# Mutating a nanobody against a thioredoxin family protein

The target is a thioredoxin family protein from Halothiobacillus sp.

Target sequence: MGNGFYPDEWANVELKHLMQGSTLKQQTMDELKAAHPALFVLFGGIHCGVCQVIKPKLETLLSKNFPDIAFVYFDCEQHPDICGQSRVFSLPTIRFFLEGQLSLEKSRVFSLKELAQDIDRLYRLWHQ

Starting nanobody, numbered sequentially along the chain: QVQLVESGGGLVRPGGSLRLSCAASGSDFSRYVLGWYRQAPGKQRELVARISLRGSIRYADSVKGRFTISRDNAKNAVYLQMNSLKPEDTAVYYCNAFKLSDLGKQYWGQGTQVTVSS

Structure prediction before any mutation:
């Protein structure tokens, strides 16, 4: 897991401008929330087996069903300061933000089907 | 719990204007997406205008250019200025608020009648 750069498959979220050397800036989450009206964040790690299983599934789910939602993945082993600043205490943790408001949070064990249903409800109400 | 009270409805001639107001109690409006919906007899309730937390505005096509939504977070209020009113604007108008962090829970006012008639 490199220095936090993500591919452009969803909302072209590039993390390079949020880097300060090999670490993410203190204001990274505030800048992401300001730049993306709909933002989905996955906190995980290379040694989190569940995280490695759900990450590609979430990428597919979000890109297929919600192409306007920005998706960002943070590896907490590579970027411990952003996970610490975000008070992430367990992995995986997902947080979905609409207009900077934390709208949905799930940790450790959760159904991707139920997650998709909750996102769909919130996104439709907001996007209408 | 949020309570919403609409005012400003009434009878007006075609081409006239009305300003609807909606006041809230029990919560800080700044955390809510606010809107106006309307329901004419025999029809489903439809969106008229919506304003987001960050000020993004959406209008139904039928009211664009004639209606203006605004919010005043300090007064916990949302407004709908309705100009160039037409008979098809006749409906009960409802104030709506929903909170993005409560899985989209919605709150509705009691409605105010707007009648556009000669």
């Amino acid at each position: 897991m490199g220095n936090g750069f993500y591919p452009d498959e969803w909302a072209n979220v590039e993390l390079k401008h949020l880097m300060q050397g090999s670490t993410l800036k203190q204001q990274t989450m505030d800048e992401l929330k300001a730049a993306h009206p709909a933002l989905f964040v996955l906190f995980g790690g290379i040694h989190c087996g569940v995280c490695q299983v759900i990450k590609p599934k979430l990428e597919t789910l979000l890109s297929k069903n919600f192409p306007d939602i920005a998706f960002v993945y943070f590896d907490c082993e590579q970027h411990p300061d952003i996970c610490g600043q975000s008070r992430v205490f367990s992995l995986p943790t997902i947080r979905f933000f609409l207009e900077g408001q934390l709208s949905l949070e799930k940790s450790r064990v959760f159904s991707l089907k139920e997650l998709a249903q909750d996102i769909d409800r919130l996104y439709r109400l907001w996007h209408q | 719990q949020v309570q919403l009270v609409e005012s400003g409805g009434g009878l007006v001639r075609p081409g006239g204007s009305l300003r609807l107001s909606c006041a809230a109690s029990g919560s800080d409006f700044s955390r809510y997406v606010l809107g106006w919906y309307r329901q004419a007899p025999g029809k489903q309730r439809e969106l008229v205008a919506r304003i987001s937390l960050r000020g993004s505005i959406r209008y139904a096509d039928s009211v664009k250019g004639r209606f203006t939504i605004s919010r005043d977070n300090a007064k916990n209020a949302v407004y709908l200025q309705m100009n160039s009113l037409k008979p098809e604007d006749t409906a009960v108008y409802y104030c709506n608020a929903f909170k993005l962090s409560d899985l989209g829970k919605q709150y509705w006012g009691q409605g105010t009648q707007v009648t556009v008639s000669s």

Every structure and binding outcome here is a computed prediction rather than a measurement.

## Design 1: G104W

Predicted binding after G104W is worse than that of the starting nanobody, our first baseline. G104, in the binder's CDR3 loop, grazes R121, L122 and L125 on a target helix. With tryptophan there, the binder cannot be placed reliably. Glycine has no side chain, so the large indole ring may simply lack room.

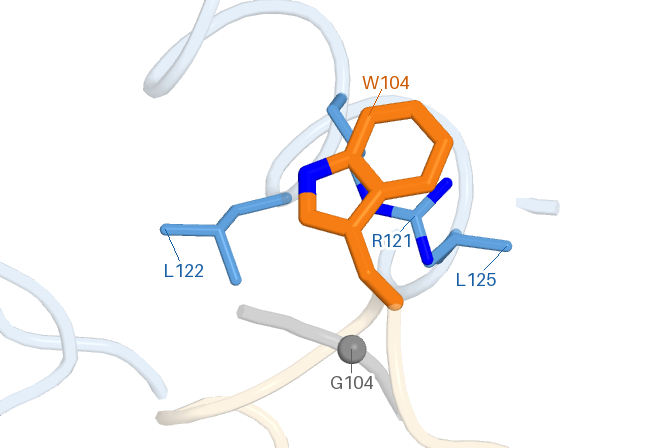
G104W laid onto the baseline pose, with the old residue gray, the new one orange, and target R121, L122 and L125 blue. In every panel, a dashed line is a polar contact in that particular model; the text counts only contacts that most of the models share.

## Design 2: R50L

If the binder acquires R50L, the complex is expected to be less stable. R50, in CDR2, hydrogen bonds to the backbone of target L125. A leucine side chain cannot make that bond, which may explain the setback, though the variant's pose is too uncertain to tell.

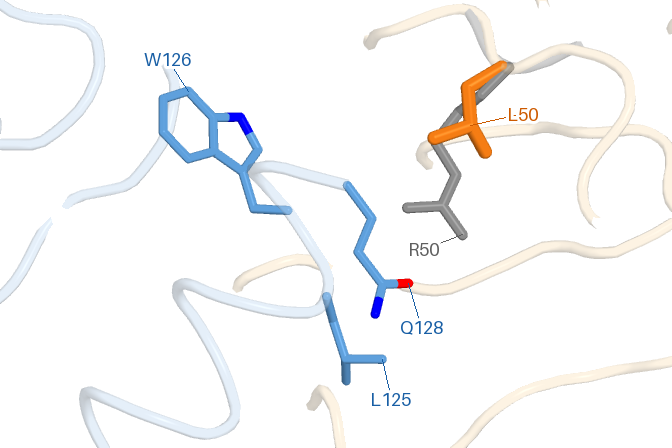
R50L laid onto the baseline pose, beside target L125, W126 and Q128.

## Design 3: S56R and K99T

After S56R and K99T, predicted affinity for the target is higher. In CDR2, S56 has no lasting contact, whereas the longer arginine hydrogen bonds to the backbone of target W126. CDR3 position 99 makes no consistent contact as either lysine or threonine.

Elsewhere, binder R50 gains a hydrogen bond to the backbone of target Q128, and binder S101 gains one to target Q101, while binder F98 loses its packing against target W126. The new arginine is a plausible contributor, but the mutations arrive together, so neither can take the credit. Both enter the baseline.

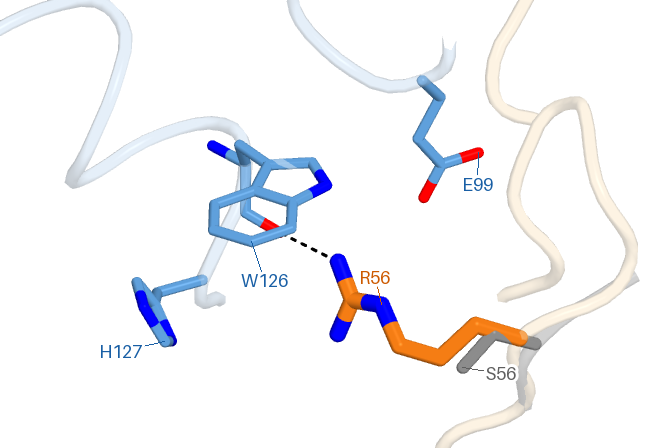
S56R with target E99, W126 and H127.

## Design 4: G104W on the updated baseline

In models of the complex, the G104W variant binds far less favorably than the baseline. The glycine lightly brushes target R121 and L125, and tryptophan again leaves no trustworthy pose. Setbacks on two backgrounds suggest that the loop needs glycine's small size or its backbone flexibility.

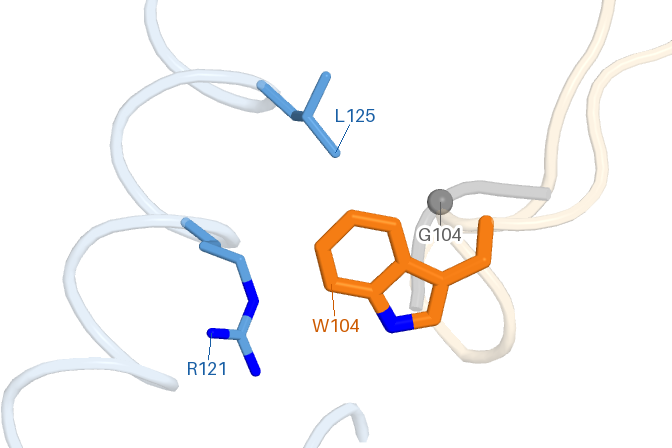
G104W with target R121 and L125.

## Design 5: L100F

The L100F variant's predicted grip on the target is much tighter than before. In CDR3, L100 rests against target L98 and W126. Phenylalanine keeps both and adds L125, suggesting that its broad ring covers this hydrophobic patch more fully.

The residue's backbone hydrogen bond moves from target S103 to Q101. Target Q101 also gains a bond from the backbone of binder R31, in CDR1, and loses the one from binder S101. L100F is carried forward.

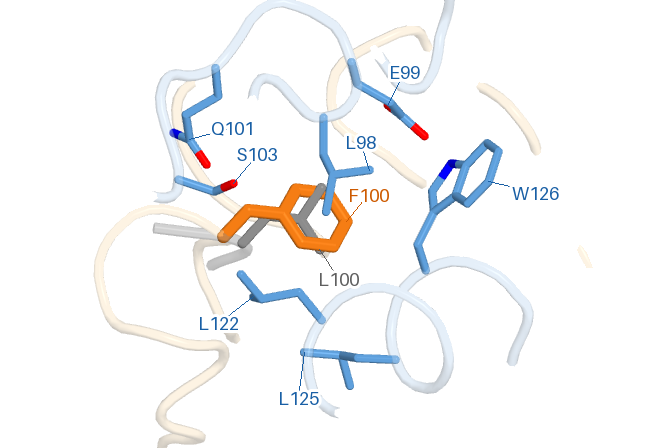
L100F among target L98, Q101, S103, L125 and W126.

## Design 6: L103I

Modelled binding after L103I is better than that of the baseline. This CDR3 leucine lies against target D118 and L122, with a hydrogen bond from its backbone to R121. Isoleucine gives up D118 and that bond to sit against L122 and L125.

Branching closer to the backbone may suit the helix's hydrophobic face. Binder R54 also gains a hydrogen bond to the backbone of target A34. L103I joins the baseline.

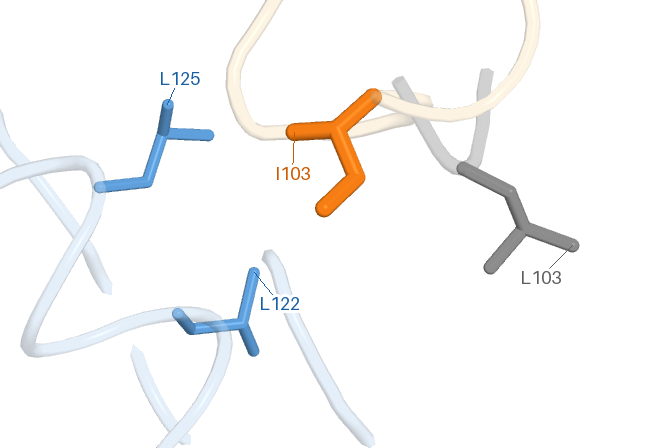
L103I beside target L122 and L125, with the old binder laid onto the new pose.

## Design 7: S52T

With S52T in the binder, the complex is predicted to be more stable. S52, in CDR2, hydrogen bonds to E99 in a target loop. Threonine preserves the bond and also packs against E99, as neighboring binder L53 now does. Its extra methyl group probably makes the fit snugger while the hydroxyl keeps working. The mutation is kept.

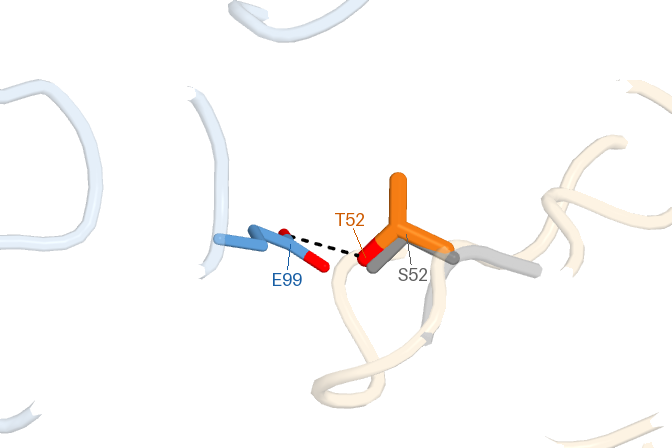
S52T with target E99.

## Design 8: F100L

In the computed complex, the F100L variant binds far less favorably than the baseline. Leucine still touches target L98, L125 and W126, and keeps a backbone hydrogen bond to S103. However, it lacks phenylalanine's packing against target E99 and backbone bond to Q101, and binder L53 stops packing against E99 too.

New contacts from binder R50 and R58 to the target's last two residues do not compensate. The reversal supports the idea that the ring helps seat the surrounding interface, and F100 stays.

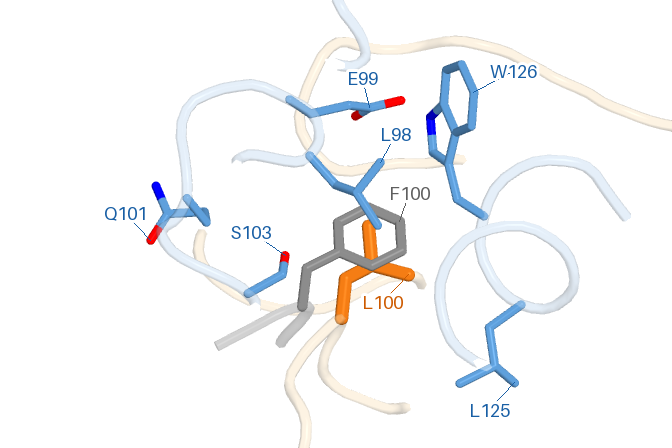
F100L among target L98, E99, Q101, S103, L125 and W126.

## Design 9: R58N

The R58N variant's modelled grip is about as tight as before. R58, in CDR2, has no persistent target contact in this baseline, while asparagine leans against target Q128. Chain ends are often mobile, so touching this terminal residue may be worth little. The baseline keeps R58.

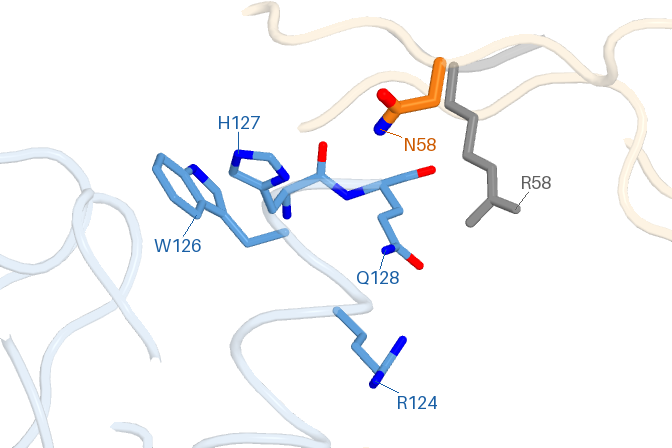
R58N with target R124, W126, H127 and Q128.

## Design 10: T52K

Predicted binding after T52K is far worse than that of the baseline. Lysine might seem a natural partner for the negatively charged target E99, and it still packs there. Yet it loses threonine's hydrogen bond to E99, bonding instead to the target backbone at W126 and Q128. The long side chain appears to overshoot a partner that a short hydroxyl meets well, so T52 remains.

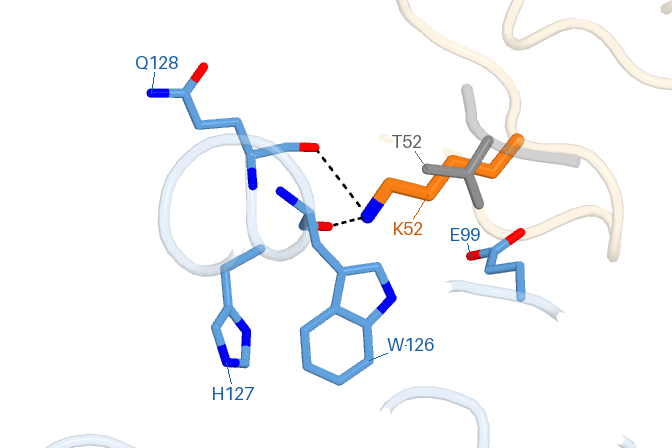
T52K with target E99, W126, H127 and Q128.

## Design 11: R54S

Should the binder take on R54S, the complex is expected to be less stable. Both versions of this CDR2 residue pack against target E99 and hydrogen bond with it, but only arginine also reaches the backbone of K33 on a target helix. Losing that bridge between two parts of the target is the likely cost. R54 is retained.

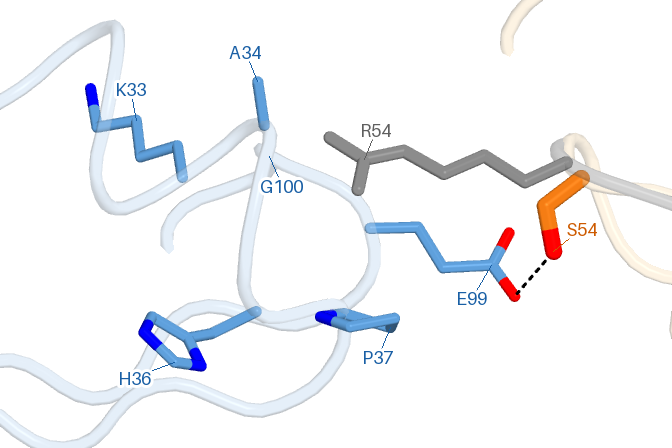
R54S with target K33, A34, H36, P37, E99 and G100.

## Design 12: I103F

After I103F, computed affinity is much lower. Isoleucine nestles against target R121, L122 and L125. Phenylalanine trades L125 for D118 and hydrogen bonds through its backbone to R121, much as the earlier leucine does.

Nearby, hydrogen bonds disappear between binder F100 and target S103, and between binder S101 and target L102. New ones from binder R50 and T99 do not make up the difference. The ring may push CDR3 out of alignment with the target strand, and I103 stays.

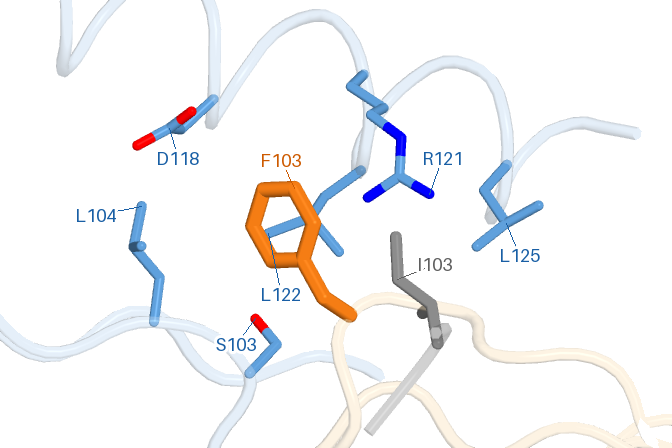
I103F with target S103, L104, D118, R121, L122 and L125.

## Design 13: R50W

Modelled with the target, the R50W variant binds far less favorably than the baseline. R50 now only skims target L125, and tryptophan only skims L125 and W126, so the contacts do not explain the drop. Since leucine also fares poorly here, arginine's charge or flexibility may matter. R50 is kept.

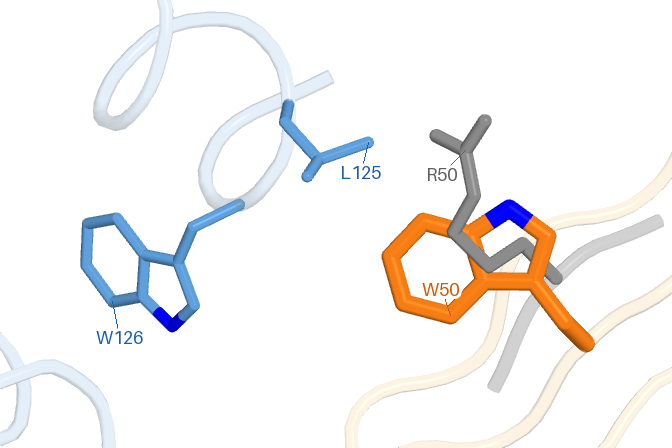
R50W with target L125 and W126.

## Design 14: F98H

The F98H variant's predicted grip is looser than before. Either ring at this CDR3 position rests on target L125, but the more polar histidine is probably a poorer partner for leucine. Elsewhere, binder R56 gains a hydrogen bond to target H127, while binder L53 loses its packing against target E99. The baseline keeps F98.

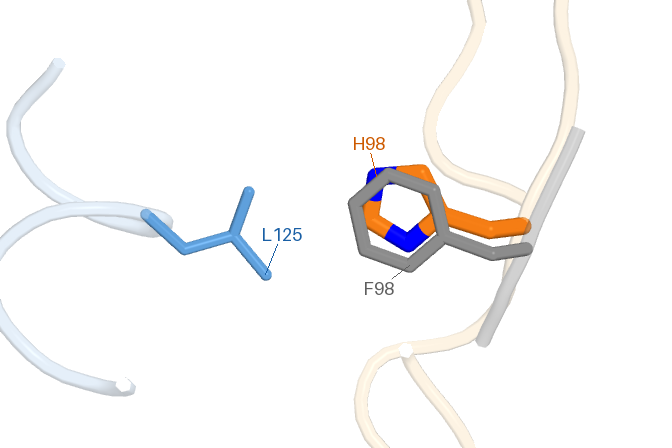
F98H with target L125.

## Design 15: T99S

Computed binding after T99S is roughly on par with the baseline. Binder T99 makes only glancing contact with target Q101. Serine hydrogen bonds to it, and binder F100 now packs against it too, but binder L53 no longer packs against target E99. These changes may cancel out, and T99 stays.

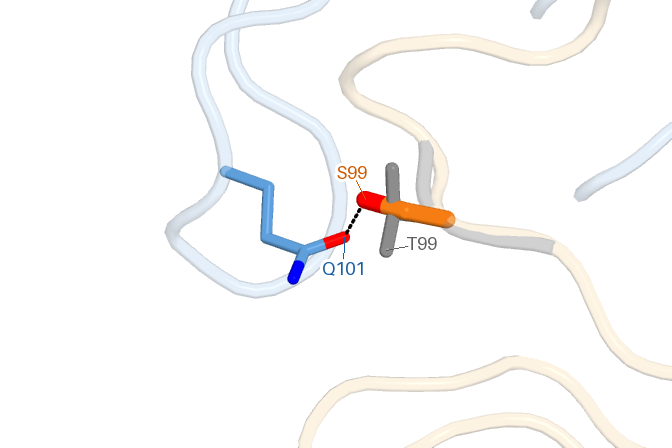
T99S with target Q101.

## The final design: S52T, S56R, K99T, L100F and L103I

Design 7 is the best overall. It is predicted to bind far better than the starting nanobody, and its interface is modelled with confidence.

Final sequence: QVQLVESGGGLVRPGGSLRLSCAASGSDFSRYVLGWYRQAPGKQRELVARITLRGRIRYADSVKGRFTISRDNAKNAVYLQMNSLKPEDTAVYYCNAFTFSDIGKQYWGQGTQVTVSS

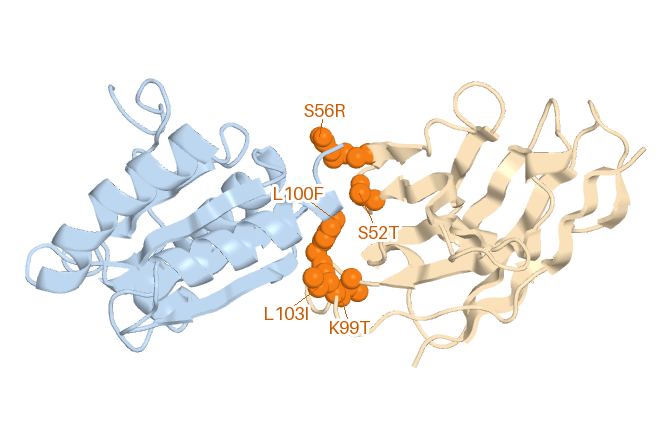
The whole final complex, with the target pale blue, the binder pale orange, and side chains that differ from the start as orange spheres.

## What this target wants from a binder

The predictions favor a well-fitted hydrophobic CDR3 over target L98, L122, L125 and W126. Phenylalanine at binder position 100 has the strongest support, since adding it helps greatly and removing it hurts greatly. Beside it, binder position 98 prefers phenylalanine to histidine, and 103 prefers isoleucine to leucine or phenylalanine. Hydrogen bonds from binder R31, F100 and S101 tie the nanobody to the target strand from Q101 to S103.

In CDR2, the predictions favor polar side chains of suitable length: a short threonine at 52 to meet target E99, and a long arginine at 54 to reach the backbone of target K33. Arginine at 56 bonds to the backbone of target W126, though its benefit is never separated from that of K99T.

Binder positions 58 and 99 tolerate asparagine and serine, respectively, without a clear gain. The predictions argue against tryptophan at 104, lysine at 52, serine at 54, and leucine or tryptophan in place of R50.